How does a small protein grip a surface where exposed aromatic rings lie among charged side chains and backbone polar groups? It has to cover the oily parts without stranding the polar ones away from water. That is the problem a 66-residue minibinder faces at this site on pyridoxamine 5'-phosphate oxidase from Actinomycetes.

Target sequence: MSEPESHDEQVAKLVELTKDARTAFLTTRDEHGHLVGRPMARQDVDLDADLWFITERDSRKVAHIAADPKVGVTLGTSDSWVSLSGVASVVDDNEKLHELWNQFTDAWLPEGPDSPNAVLIHVRADQAEYWSPPVGGRVATLVSLIKSKVTGQRYDGGDNQVVTDL

Starting binder: MREFILEFVRQGFFFFDGDASRVEEALERLIERTDDPDLAAEAEVIRREIREFIKENGSDFFALRR

Modelled complex:
Amino acid sequence: MSEPESHDEQVAKLVELTKDARTAFLTTRDEHGHLVGRPMARQDVDLDADLWFITERDSRKVAHIAADPKVGVTLGTSDSWVSLSGVASVVDDNEKLHELWNQFTDAWLPEGPDSPNAVLIHVRADQAEYWSPPVGGRVATLVSLIKSKVTGQRYDGGDNQVVTDL
Amino acid sequence: MREFILEFVRQGFFFFDGDASRVEEALERLIERTDDPDLAAEAEVIRREIREFIKENGSDFFALRR
């Protein structure tokens, strides 16, 4: 209780903070040196510091990781945001694929977990940082007065766009 | 029931890098493989919405690969 937290305890705390975040935002370095990111569905069975994703072999993120394994992963919940910095690898581990295989992946990849098209991305965190609401966050709940002036006309509708030629 | 299907679709968009046609095809397979007629009926409603979206906007409208 009064002893310093071990690395395993710190990892467990991080996992607990992020266990409900079903989507991770994975950032890789592309062939032009740009940092690019995309949402990823987590495939973790066990709650540990490592992150696992199932993906297709010929995806761009696989190529990025093969060329430069340094990655960032951002996770968010209602009260917390976590930034992971680590190393990704593209893993051909058929036993792990079978462990993580589920009803969703079965429909997404109809050839099954033995298909050469199915690969794993494994991220091992080197460091992590998190943010929780600041102490002033409760004070900023006065913010409700300001927000009540918002008409709510901002409808996004899930629109995603890639802007080129910037 | 509907929440399950929406989650399947949402994660599918992430899995397929925004390719709506591939999401629709995967949802068709989910429909074909399920024993649950209520799941199949609800999934079919959502599949048709995706099909209409593709018809109006193209299958790569949400693609994030550029």

Every structure here, and every verdict on whether binding rises, falls or holds steady, is computed rather than measured. Each round makes replacements in the best binder so far, called the parent sequence.

## Round 1: Position 29

Does changing arginine 29 to valine make this binder stickier to the target?

Prediction: Yes, much stickier.

In the binder's second helix, Arg29 hydrogen-bonds to the backbone of target Ala107 and Trp108 and lies against Ala107 and Pro110. Valine gives up the bonds but keeps the packing. Meanwhile, binder Arg33 gains packing and a backbone hydrogen bond at target Pro110, and binder Arg66 meets target Arg60. A compact nonpolar side chain may suit this patch while leaving room for Arg33. Val29 is carried forward.

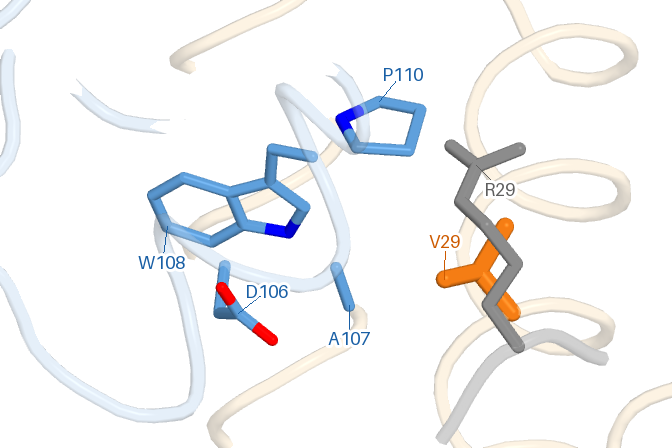
Arginine 29 to valine, with the old side chain gray, the new one orange, and target Asp106, Ala107, Trp108 and Pro110 blue. Each close-up shows one of several predicted models, with close polar atoms joined by dashes; only those that persist from model to model count as bonds in the text.

## Round 2: Positions 15 and 30

Is complex formation favoured or disfavoured by changing phenylalanine 15 to tyrosine and leucine 30 to asparagine?

Prediction: Strongly disfavoured.

Binder Phe15 nestles among target Thr55, Glu56, Trp108 and Leu109, while binder Leu30 touches target Gln103. The variant cannot be placed reliably on the target. Burying new polar groups may be costly, but neither replacement can be blamed alone. Both are dropped.

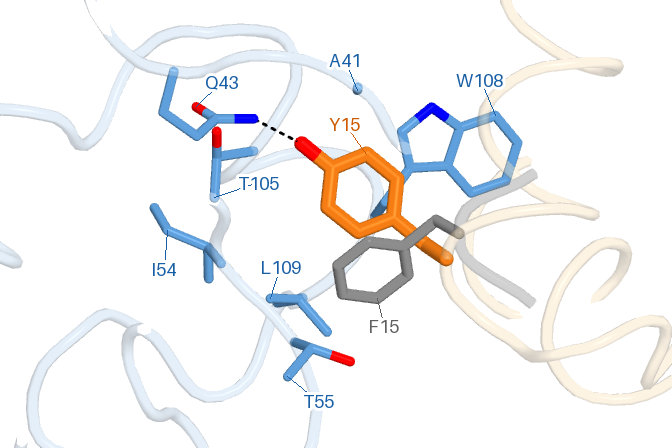
Phenylalanine 15 to tyrosine, near target Ile54, Thr55, Trp108 and Leu109.

## Round 3: Positions 12 and 39

Is it true that changing glycine 12 to serine and leucine 39 to isoleucine would leave binding unaffected?

Prediction: No, binding would rise.

Gly12, in the binder's first helix, only grazes target Trp108, whereas serine rests against it and forms a hydrogen bond. Ile39, in the third helix, merely brushes target Gln103. Serine therefore seems the likelier contributor, although it is not tested alone. Both replacements are kept.

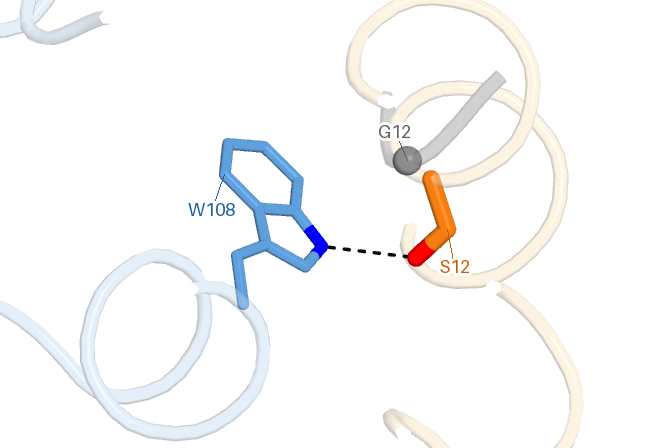
Glycine 12 to serine, beside target Trp108.

## Round 4: Position 11

Does the glutamine 11 to glutamate variant outperform the parent sequence at binding?

Prediction: No, they perform about alike.

Binder Gln11 hydrogen-bonds to target Thr23 and touches Ala41, Phe104 and Trp108. The similarly shaped glutamate retains only the aromatic contacts, which may be enough. The parent sequence stands.

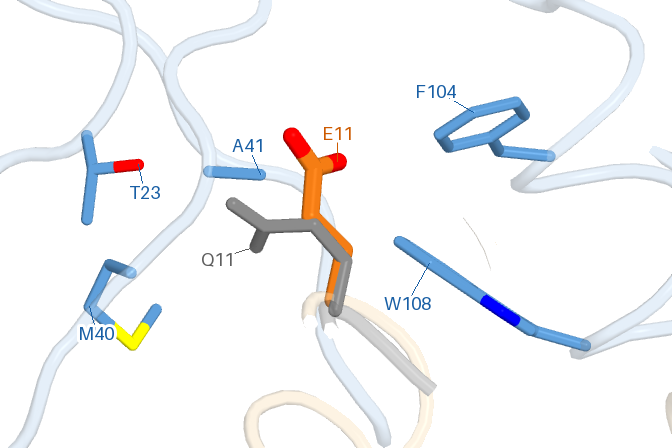
Glutamine 11 to glutamate, among target Thr23, Ala41, Phe104 and Trp108.

## Round 5: Positions 22 and 65

Does changing arginine 22 to tyrosine and arginine 65 to aspartate reduce the binder's hold on the target?

Prediction: Yes, the hold is reduced.

Binder Arg22 forms a salt bridge with target Glu56, and binder Arg65 skims target Arg60. Neither new residue finds a lasting partner. Losing the charge pair is a plausible cause, though not an isolated one. Both arginines stay.

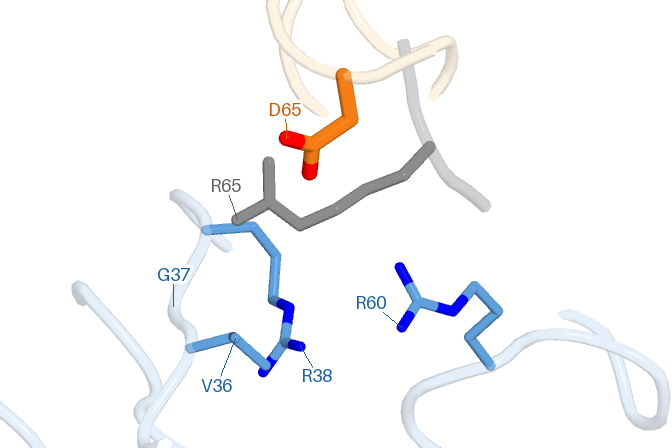
Arginine 65 to aspartate, near target Arg38 and Arg60.

## Round 6: Position 10

Does changing arginine 10 to glutamate tend to improve or spoil binding?

Prediction: It tends to spoil it, badly.

Binder Arg10 hydrogen-bonds to target Thr23, and glutamate does not. Along the same helix, Phe4 loses target Gln103, and Glu7 and Gln11 lose target Phe104, although binder Leu30 and Thr34 gain contacts. The charge reversal may shift how the first helix sits. Arg10 is retained.

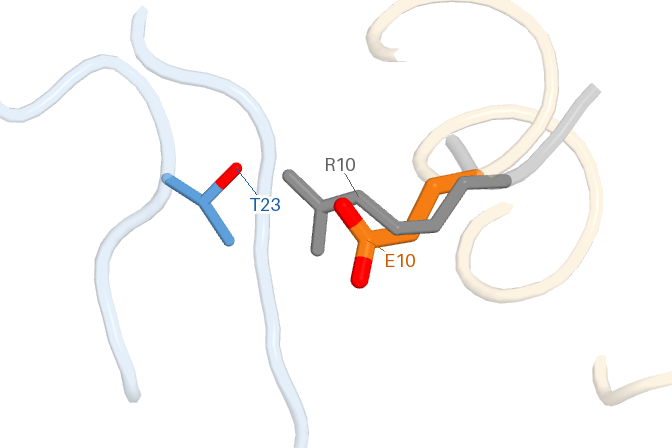
Arginine 10 to glutamate, beside target Thr23.

## Round 7: Position 4

Does changing phenylalanine 4 to glutamate make the binder stickier?

Prediction: No, about equally sticky.

Early in the binder's first helix, Phe4 covers target Gln103 and Phe104, while glutamate reaches only Phe104. Other first-helix packing loosens, but binder Leu30 picks up Phe104 and binder Thr34 hydrogen-bonds to Gln103, perhaps compensating. The parent sequence is unchanged.

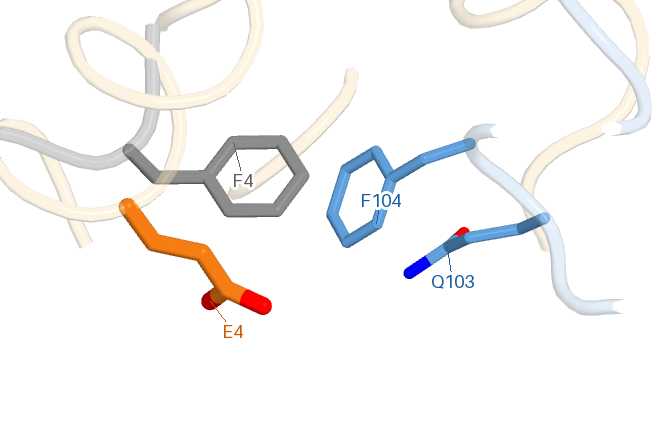
Phenylalanine 4 to glutamate, beside target Gln103 and Phe104.

## Round 8: Positions 12, 20, 25 and 29

Is complex formation favoured or disfavoured by changing serine 12 to glycine, alanine 20 to proline, glutamate 25 to alanine and valine 29 to arginine?

Prediction: Strongly disfavoured.

Glycine forfeits serine's hydrogen bond and packing with target Trp108. Arginine regains its backbone bonds but no longer packs against target Ala107. Binder positions 20 and 25 have no stable target contacts either way. Undoing two earlier replacements probably explains the loss, though effects on the binder's fold cannot be excluded. All four are discarded.

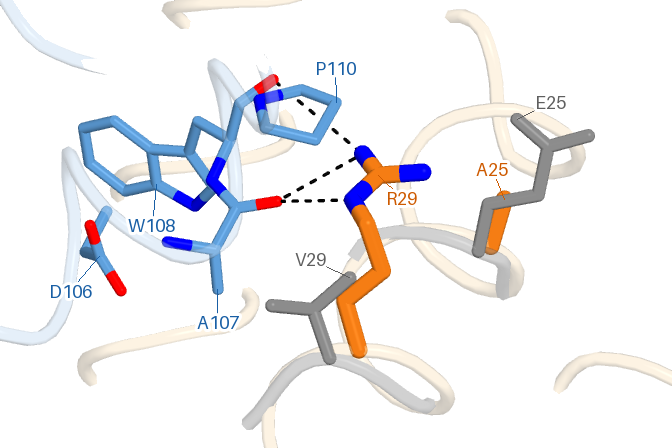
Valine 29 to arginine and glutamate 25 to alanine, with target Ala107, Trp108 and Pro110.

## Round 9: Position 8

Is it true that changing phenylalanine 8 to methionine would leave binding unaffected?

Prediction: No, binding would drop.

Binder Phe8 spans target Phe104, Ala107 and Trp108. Methionine touches only Phe104, and binder Gln11 loses its bond to target Thr23. Both side chains are oily, so the ring's breadth and rigidity probably matter. Phe8 stays.

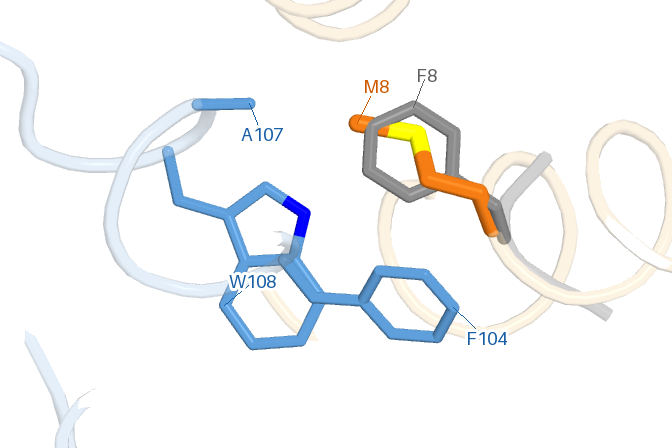
Phenylalanine 8 to methionine, facing target Phe104, Ala107 and Trp108.

## Round 10: Position 33

Does the arginine 33 to lysine variant outperform the parent sequence?

Prediction: No, it underperforms.

Lysine preserves the salt bridge from the binder's second helix to target Asp106, but loses the packing and backbone hydrogen bond at target Pro110. Binder Val29 also slips off that proline. Charge alone seems insufficient, perhaps because arginine's broad, branched tip can serve both partners at once. Arg33 is retained.

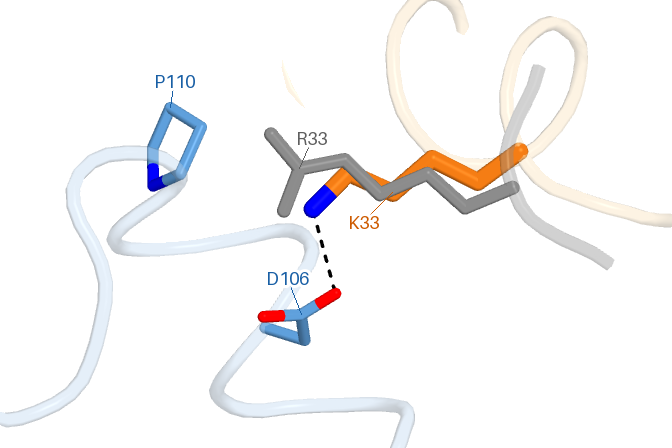
Arginine 33 to lysine, with target Asp106 and Pro110.

## Round 11: Positions 6, 13, 14 and 17

Does changing leucine 6 to arginine, phenylalanine 13 to isoleucine, phenylalanine 14 to tyrosine and aspartate 17 to glutamate reduce the binder's hold?

Prediction: No, the hold becomes firmer.

Binder Tyr14 keeps a ring against target Pro39 and also reaches Thr23. In the following binder loop, Glu17, one carbon longer than aspartate, makes a salt bridge with target Lys61 that the parent sequence lacks. Binder positions 6 and 13 remain without steady target partners. The new contacts may explain the gain, but credit cannot be divided. All four are carried forward.

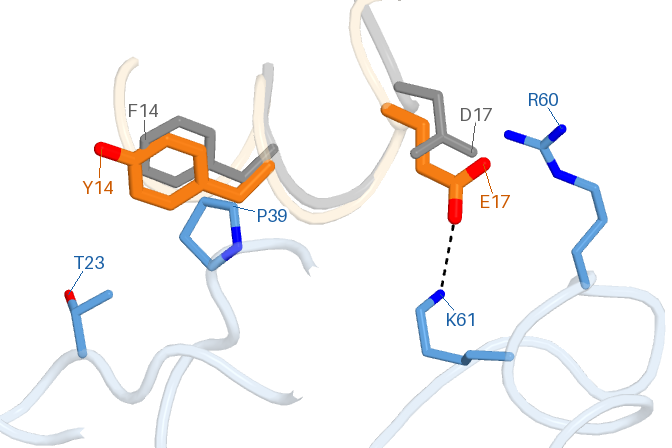
Phenylalanine 14 to tyrosine and aspartate 17 to glutamate, with target Thr23, Pro39, Arg60 and Lys61.

## Round 12: Position 11

Does changing glutamine 11 to leucine tend to improve or spoil binding?

Prediction: It seems to do neither.

Leucine cannot hydrogen-bond to target Thr23, but still fits against Ala41, Phe104 and Trp108, and binder Glu7 gains a salt bridge with the target's Arg22. As in round 4, this position's hydrogen bond appears dispensable. The parent sequence keeps Gln11.

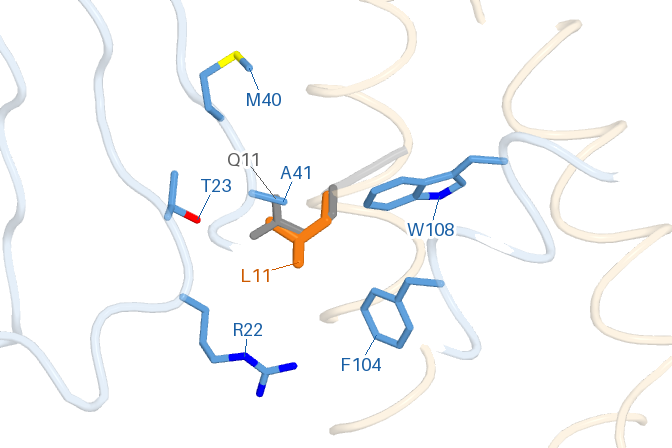
Glutamine 11 to leucine, among target Arg22, Thr23, Ala41, Phe104 and Trp108.

## Round 13: Position 15

Does changing phenylalanine 15 to serine make the binder stickier?

Prediction: No, far less sticky.

Serine still touches target Trp108 but abandons Thr55, Glu56 and Leu109, and binder Gln11 loses target Ala41. A small polar group probably leaves the ring's space unfilled. Phe15 stays.

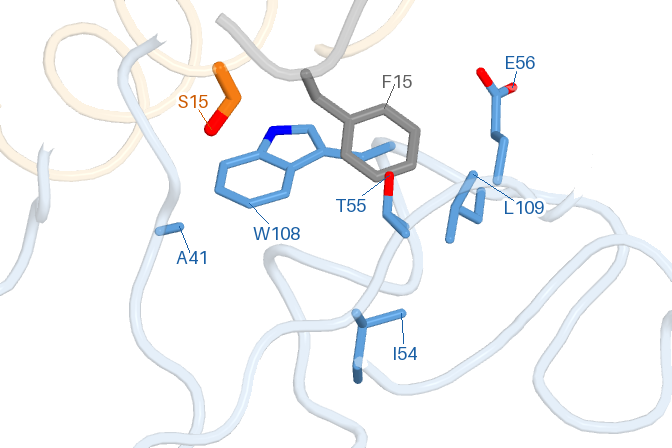
Phenylalanine 15 to serine, among target Thr55, Glu56, Trp108 and Leu109.

## Round 14: Positions 8, 12, 14 and 26

Is complex formation favoured or disfavoured by changing phenylalanine 8 to leucine, serine 12 to asparagine, tyrosine 14 to serine and alanine 26 to tyrosine?

Prediction: Strongly disfavoured.

No dependable arrangement of the complex emerges, so the new contacts are unknown. The variant removes rings that cover target Phe104, Trp108 and Pro39, and enlarges two small binder residues near Trp108. Gaps and crowding could both contribute. None is kept.

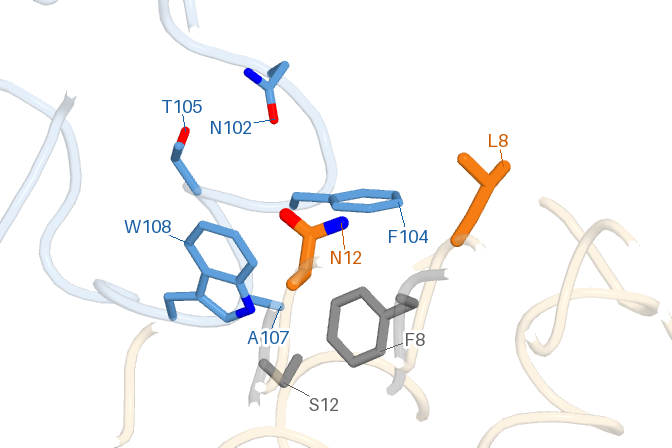
Phenylalanine 8 to leucine and serine 12 to asparagine, overlaid on the earlier pose near target Phe104, Ala107 and Trp108.

## Round 15: Position 33

Is it true that changing arginine 33 to leucine would leave binding unaffected?

Prediction: No, binding would drop sharply.

Leucine can supply neither arginine's salt bridge to target Asp106 nor its hydrogen bond to the Pro110 backbone, and the binder's placement becomes uncertain. Together with the milder loss from lysine, this suggests that both interactions matter. The replacement is dropped.

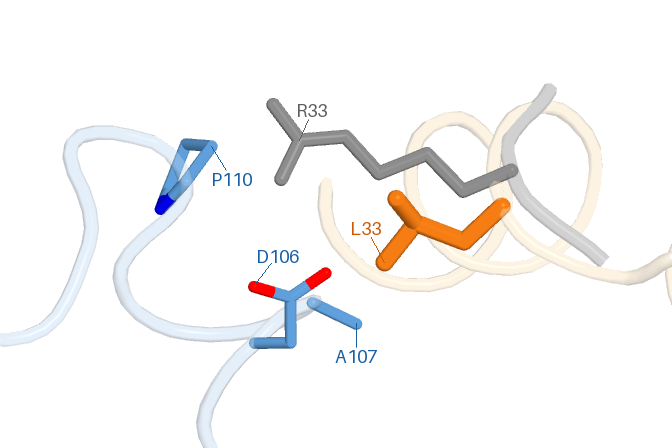
Arginine 33 to leucine, overlaid on the earlier pose near target Asp106, Ala107 and Pro110.

## Round 16: Positions 4 and 11

Does a variant combining phenylalanine 4 to glutamate with glutamine 11 to leucine outperform the parent sequence?

Prediction: No, it underperforms by a wide margin.

Binder Glu4 loses target Gln103, while binder Leu11 leaves target Phe104 and spreads toward Thr23, Pro39 and Met40. Despite new contacts elsewhere, binder Ser12 and Tyr14 lose packing on target Trp108 and Thr23, respectively. Each replacement is tolerated alone, though the result for Glu4 comes from an earlier parent sequence. Together they may unseat the first helix. Neither is kept.

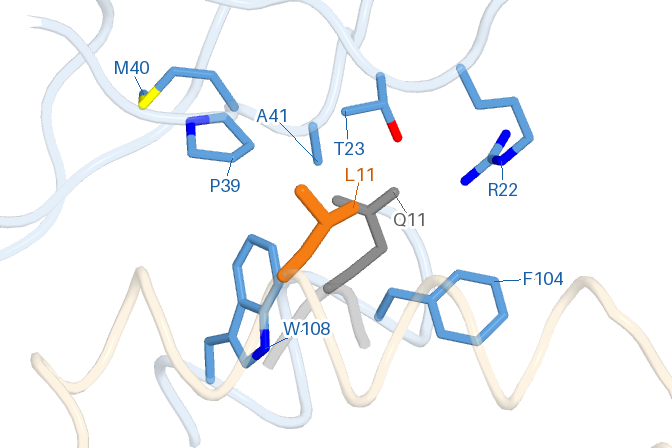
Glutamine 11 to leucine, among target Thr23, Pro39, Met40, Ala41, Phe104 and Trp108.

## What the target wants

The best design comes from round 11 and is predicted to bind far better than the start. It carries Arg6, Ser12, Ile13, Tyr14, Glu17, Val29 and Ile39.

Final binder: MREFIREFVRQSIYFFEGDASRVEEALEVLIERTDDPDIAAEAEVIRREIREFIKENGSDFFALRR

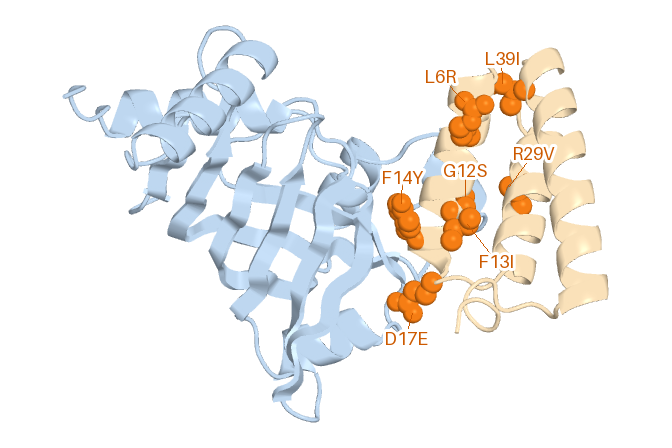
The final complex, with the target pale blue, the binder pale orange, and side chains that differ from the start as orange spheres.

The predictions favour phenylalanines at binder positions 8 and 15 around target Trp108, probably helped by a small hydrogen-bonding serine at 12. On the second helix, they favour compact Val29 against target Ala107 and Pro110, with binder Arg33 engaging both target Asp106 and Pro110. Binder Tyr14 against target Pro39, and salt bridges from binder Glu17 and Arg22 to target Lys61 and Glu56, are supported only by grouped replacements.

The predictions argue against removing the rings at binder positions 8 and 15, reversing the charge at 10, or exchanging Arg33 even for lysine. Positions 4 and 11 look more forgiving, but replacements tolerated separately should not be assumed safe together.